Client: The target is a PqqD family protein. Its site combines an acid-rich helix with a proline-bearing N-terminal loop, so a binder has to satisfy charges while covering nonpolar surface.

The target sequence: MTAPSFAPDTRLTQTVGVVAAEMDGETVMMDIDKGVYFAITGTGSQIWAAMDSPATLEEIVAELRREFDTSDVEDLERTVAEFVDKLLSNGLVTAAN

The starting antibody Fv: VH: DVQLQESGPSLVKPSQTLSLTCSVTGDSINFNALSWIRKFPGNRLEYMGYVDRNGDTNYNPSLKSRISITRDTSKNQYYLDLNSVTTEDTATYYCANFSLEYWGQGTLVTVSA VL: DIVLTQSPATLSVTPGNSVSLSCRASQSISFYLHWYQQKSHESPRLLIKYAETLLSGIPSRFSGSGSGTDFTLSINSVETEDFGMYFCQQAYSAPPTFGGGTKLEIK

Modelled complex:
Amino acid sequence: MTAPSFAPDTRLTQTVGVVAAEMDGETVMMDIDKGVYFAITGTGSQIWAAMDSPATLEEIVAELRREFDTSDVEDLERTVAEFVDKLLSNGLVTAAN
Amino acid sequence: DVQLQESGPSLVKPSQTLSLTCSVTGDSINFNALSWIRKFPGNRLEYMGYVDRNGDTNYNPSLKSRISITRDTSKNQYYLDLNSVTTEDTATYYCANFSLEYWGQGTLVTVSA
Amino acid sequence: DIVLTQSPATLSVTPGNSVSLSCRASQSISFYLHWYQQKSHESPRLLIKYAETLLSGIPSRFSGSGSGTDFTLSINSVETEDFGMYFCQQAYSAPPTFGGGTKLEIK
């Protein structure tokens, strides 16, 4: 059984109906139905891109650790989880089964 | 902002089906899944299950096949049906969003003869 | 299912004093622990996510700590509006489960 709340084994993917483009070093995302846009940079763009195909939090963190020599794994995982929560709150990513 | 409101009967007889509605207003794009949670007398909380944006469901095994969670996409409404209730199903019932951050006000359902 | 045990069941405090509420998990849940407040006749209000992250709009006198199996919610200088029930909830594995609650009441 997959939990609906954000958990480490929840598979997450970019929301259908949200389009994104790279502009001036930013990822700009637009909700076509609402006409609202969002912009993110740096590690946030990498987290977003990692969910182009369904991914778990663990998989996203593993990808970031390969690219960045980071400190405590728990701190990185928590930071990623909090950012993904913001993406979920804004409807930019969804849970996938 | 998302707002949730439960509605339905406050009294249900044993062996009947408890049926509740959750009405959602506000920004529907943020609504990946709608969950139902209940709080028993004595303050025990139980997660009941969810329905996602595709209509797929996932239920707490403790409720087995007694529970059904459905949605009406045209009305932004979600429904809970709990079959064959007993007095042990007396509780306050809440609907909540995917992350359990936004909760309805709750509705008390008493199961009594 | 993961069992969360909250202690004490009831905590009596004079406003202005500080308190700590405990939540212990039956197995490691890393940092996947959330805290809720529920006052009489209200719905649960999320205070803290991921053991220590305070939600926007929650007073800074609230803080969370812990990882693994032992978690603490702290309230520095309790105010009269803080009285009510407090619940922990794990988001580590399905089904999500809640602690039995701690009632914070005026001494």

Consultant: Every structure and binding effect here is computed, not measured. H: and L: mark the binder's heavy and light chains, each numbered sequentially; target residues have no prefix.

Client: What do H:N58Y and H:F98I do to the starting design?

Consultant: They bring a predicted gain, and this design becomes the incumbent. In CDR-H2, H:Y58 rests against P4, whereas the asparagine meets M1. In CDR-H3, H:I98 keeps S5 and L88 but trades P4 for F6. The pose shifts: H:R53 gains salt bridges to D31 and D33, H:S99 hydrogen-bonds to S89, and H:N32 loses its bond to the V93 backbone. An aromatic ring suits proline, but either mutation could be responsible.

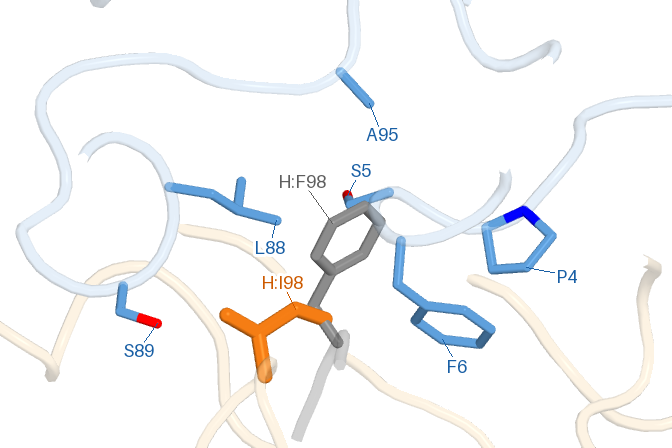
H:F98I near P4, S5, F6 and L88, with the old side chain gray, the new one orange and target residues blue. Here and below, any dashes link polar atoms that lie close in one sampled model; the description keeps to bonds found in a majority of the models.

Client: What about H:F31L, L:Y32P and L:T53H?

Consultant: Predicted affinity falls sharply, and no reliable pose emerges. In the incumbent, H:F31 touches K34, L:Y32 covers P8 and L57 while hydrogen-bonding to E77, and L:T53 bonds to E82. Proline removes both ring and hydroxyl and may distort CDR-L1, though its effect is not isolated.

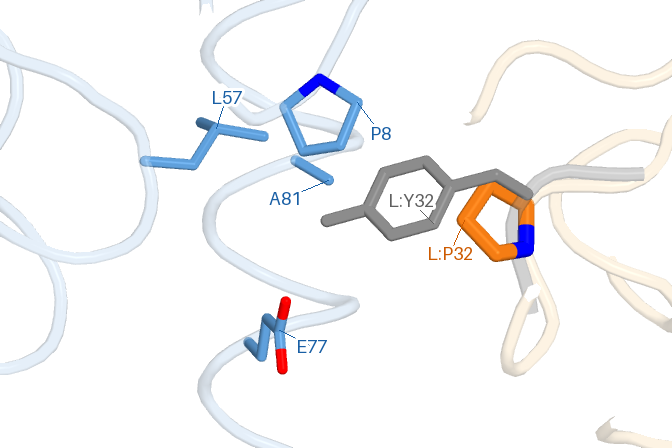
L:Y32P with target residues P8, L57, E77 and A81.

Client: And L:Y50M with L:T53E?

Consultant: This design comes out far behind in the prediction, with its placement uncertain. The incumbent's L:Y50 lies along A81, E82 and D85, and L:T53 bonds to E82. These CDR-L2 mutations remove a flat ring and would put a carboxylate beside E82, so poorer packing and repulsion are both plausible.

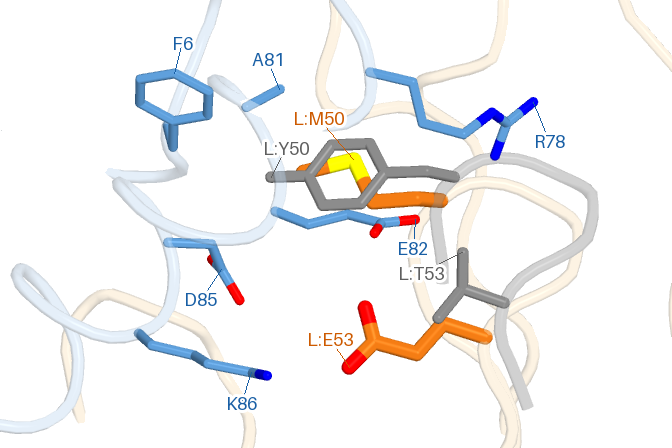
L:Y50M and L:T53E with R78, A81, E82 and D85.

Client: How do H:S28P, H:I29R and L:F31Y fare?

Consultant: They give a large predicted loss and no trustworthy pose. Beforehand, H:S28 has no stable contact, H:I29 touches K34, and L:F31 lies across E74, E77 and R78. Arginine might repel K34, proline might bend CDR-H1, or the added hydroxyl might crowd the helix.

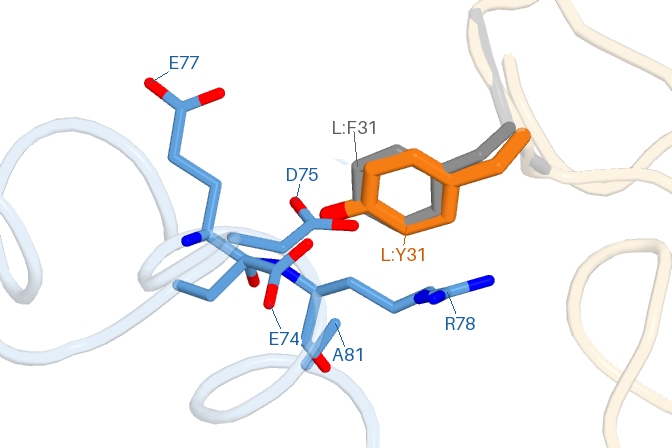
L:F31Y with E74, E77 and R78.

Client: Suppose the mutations are H:S28F and H:Y50V.

Consultant: Predicted affinity is about unchanged, so the incumbent stays. H:F28, like the serine, finds no lasting partner. H:V50 only grazes T2, giving up the tyrosine's P4 contact and S5 backbone bond, and H:R53 loses its bridge to D33. The contacts do not explain why this costs so little.

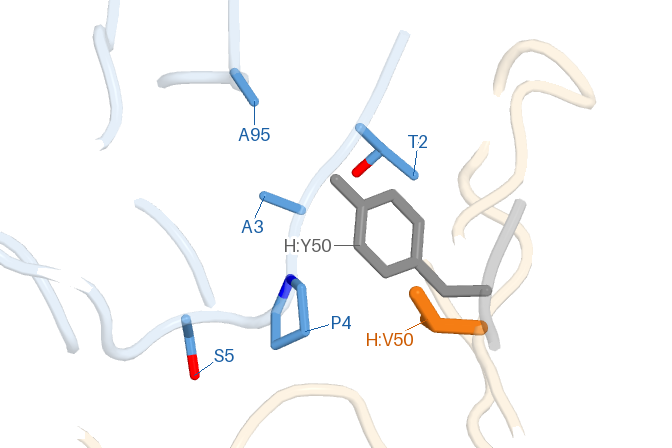
H:Y50V with T2, P4 and S5.

Client: What happens with L:F31V and L:T53R?

Consultant: The design is expected to be a much weaker binder, and it cannot be placed with confidence. Valine probably covers less of E74, E77 and R78 than phenylalanine does. Arginine could complement E82 in charge, but may be too long to replace threonine's close hydrogen bond.

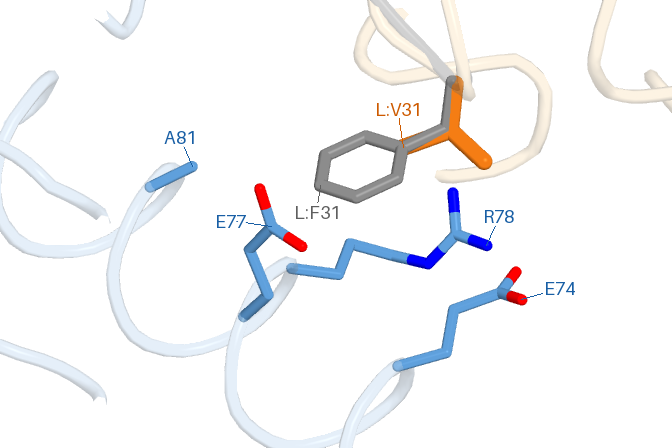
L:F31V with E74, E77, R78 and A81.

Client: And two histidines, H:Y50H and L:Y92H?

Consultant: The prediction is roughly level, and neither is kept. H:H50 retains P4 but lacks the S5 backbone bond. L:H92 only brushes A7 and P8, where the tyrosine sits against P8. Contacts from H:I98 to L88 and L:Y50 to D85 also go. Neither replaced tyrosine appears essential.

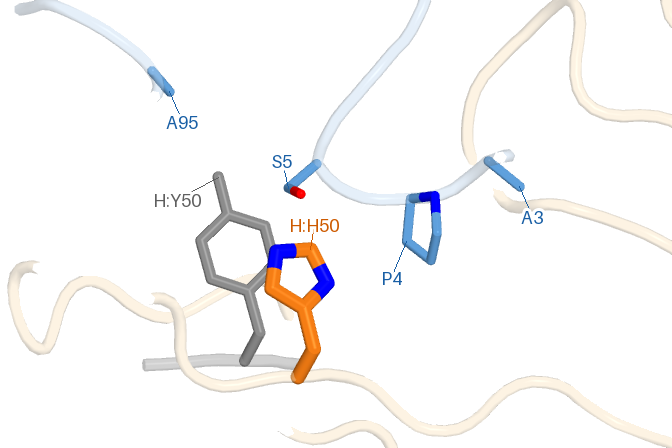
H:Y50H with A3, P4 and S5.

Client: What of H:I29L, H:R53K and L:A91T?

Consultant: Predicted affinity rises, and all three enter the incumbent. H:L29 contacts V36 instead of K34. H:K53 keeps the D31 salt bridge, loses arginine's contacts with D33, T15 and T94, and sits near the similarly charged K34. L:T91 touches F6 as the alanine does, while H:Y50 gains F6 and H:I98 loses L88. Better nonpolar fit around V36 and F6 may outweigh the losses, but no single mutation can take the credit.

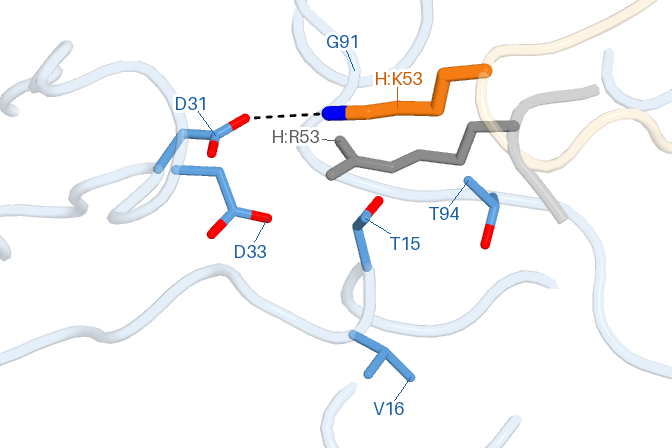
H:R53K with T15, D31, D33 and T94.

Client: Where do H:T57N and H:Y58I lead?

Consultant: To a large predicted loss. H:N57 drops a faint contact with T2, and H:I58 meets M1 instead of P4. The pose moves, separating H:L29 from V36 and breaking the bonds from H:N32 and H:Y50 to the L88 and S5 backbones. The ring against P4 may help hold the binder in register.

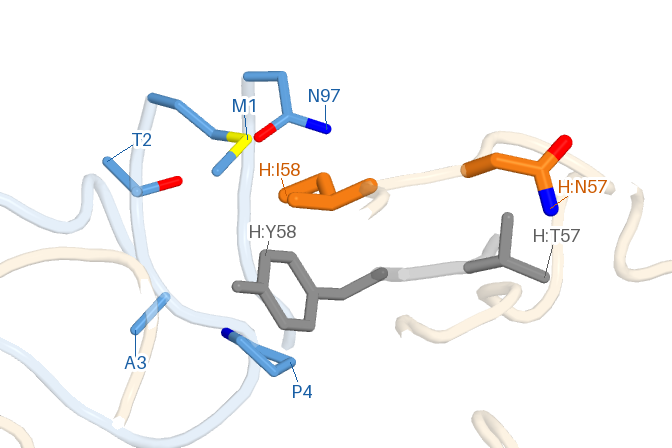
H:Y58I and H:T57N with M1, T2 and P4.

Client: How about H:I98V and L:E52D, each one carbon shorter?

Consultant: Predicted affinity falls steeply. H:V98 touches P4 rather than F6. L:D52 keeps the R78 salt bridge but loses glutamate's packing there, and its acidic neighbor becomes E82 instead of D75. H:L29 gains K34, but H:N32 loses its L88 bond, and H:Y50 loses F6 and a bond to S5. Reach seems to matter at one or both positions.

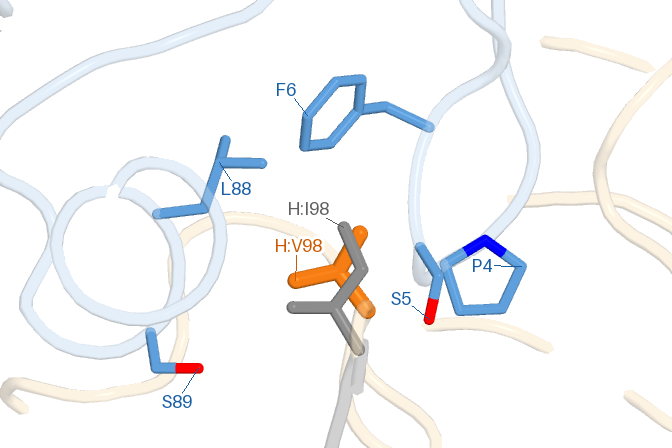
H:I98V with P4, F6 and L88.

Client: What follows from H:L29S, H:N97Q and L:Y50F?

Consultant: The prediction is essentially a tie, and the incumbent stands. H:S29 exchanges V36 packing for a backbone bond to K34, and H:Q97 turns a glancing contact with S89 into a bond to its backbone. L:F50 loses the hydrogen bond to D85 but still covers A81, E82 and D85. The ring may matter more than the hydroxyl, although new bonds, including H:N30 to N90, could mask a cost.

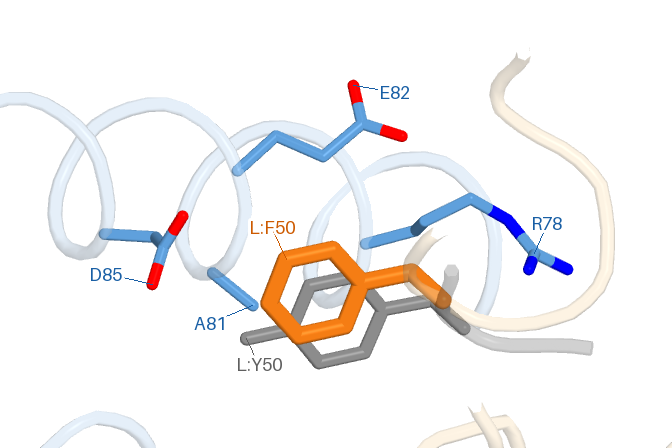
L:Y50F with R78, A81, E82 and D85.

Client: And H:F31W, H:N32D and L:A94Y?

Consultant: That design lands far behind the incumbent in the prediction. L:Y94 adds A3 and A7 to alanine's P4 contact, but H:W31 loses a light touch on K34, and H:D32 gives up G91 and the L88 backbone bond. H:Y50 bonds to T2 instead of S5, and H:Y47 leaves F6. Aspartate lacks asparagine's side-chain donor, which may explain part of this.

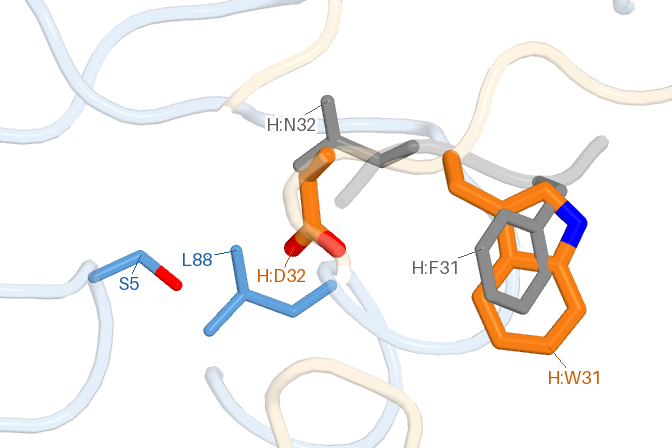
H:N32D and H:F31W with S5 and L88.

Client: What do H:F31I and H:S99T give?

Consultant: This design is expected to be a stronger binder and becomes the incumbent. H:I31 makes a backbone bond to K34, which the phenylalanine only skims. H:T99 rests against D85, replacing serine's bond to S89. H:S28 and H:N32 also gain bonds to K34, and H:N32 switches from the L88 backbone to that of S89. CDR-H1 plausibly settles better around the lysine, through either mutation or both.

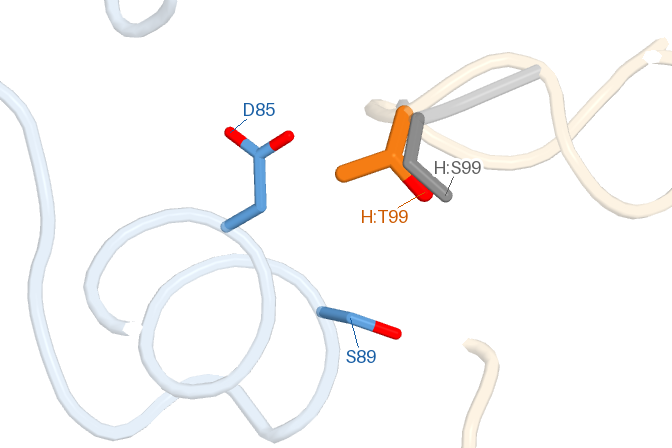
H:S99T with D85 and S89.

Client: How do H:N30Y, L:K49Y and L:Y50V compare?

Consultant: The predicted loss is large, and the binding geometry is unresolved. In the incumbent, H:N30 hardly reaches S89 and N90, but the framework residue L:K49 forms a salt bridge with D85, and L:Y50 bonds to that same acid while covering the helix. Removing both charge and ring probably undermines this patch.

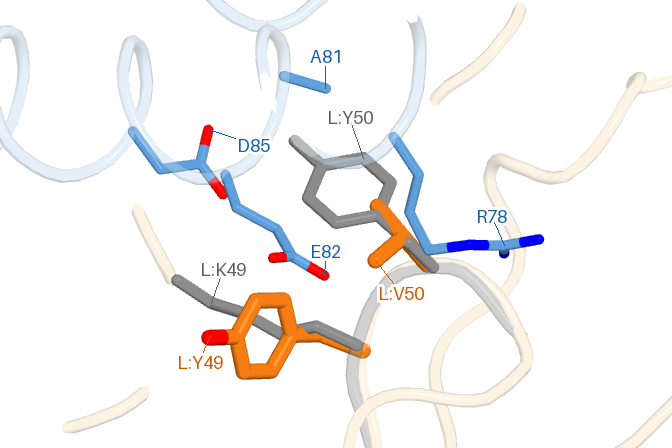
L:Y50V and L:K49Y with R78, A81, E82 and D85.

Client: What about H:S28G, H:Y58D and L:Y92V?

Consultant: Predicted affinity falls a long way. H:G28 loses serine's backbone bond to K34 and just grazes V36; H:L29 and H:I31 lose their K34 bonds too. H:D58 leaves P4 for M1 and T2, while L:V92 still meets P8. Despite some new contacts elsewhere, glycine may loosen CDR-H1, and aspartate is probably a poor partner for P4.

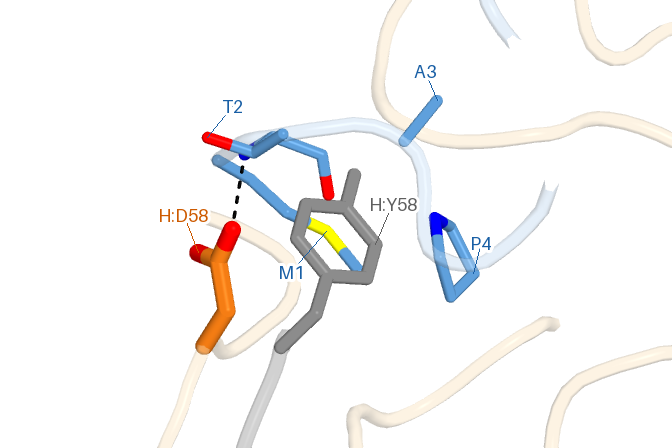
H:Y58D with M1, T2 and P4.

Client: Which design is best overall?

Consultant: The incumbent carrying H:I29L, H:F31I, H:R53K, H:N58Y, H:F98I, H:S99T and L:A91T. It comes out far ahead of the start in the prediction, with a confidently modelled interface.

Its sequence: VH: DVQLQESGPSLVKPSQTLSLTCSVTGDSLNINALSWIRKFPGNRLEYMGYVDKNGDTYYNPSLKSRISITRDTSKNQYYLDLNSVTTEDTATYYCANITLEYWGQGTLVTVSA VL: DIVLTQSPATLSVTPGNSVSLSCRASQSISFYLHWYQQKSHESPRLLIKYAETLLSGIPSRFSGSGSGTDFTLSINSVETEDFGMYFCQQTYSAPPTFGGGTKLEIK

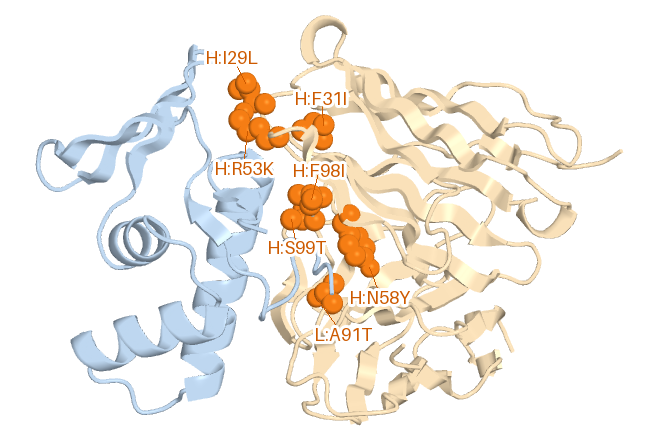
The final complex, with the target pale blue, the binder pale orange and side chains that differ from the start as orange spheres.

Client: So what does this target want from a binder?

Consultant: The mutations come in groups, so each preference is an inference. Along the helix, the predictions favor phenylalanine at L:31, an aromatic ring at L:50, small polar L:T53 beside E82, and the pairing of L:K49 with D85 and L:E52 with R78. On the nonpolar surfaces, they favor tyrosine at H:58 against P4 and isoleucine at H:98 near F6 and L88. They also favor a CDR-H1 that offers its backbone to K34, with aliphatic H:L29 and H:I31 and the amide of H:N32, alongside a positive residue at H:53 for D31 and threonine at H:99 against D85.

H:50 appears more tolerant. The predictions disfavor designs that strip the rings from L:31, L:32, L:50 or H:58, put larger or charged residues at L:53, make H:32 acidic, or shorten H:I98 and L:E52 together.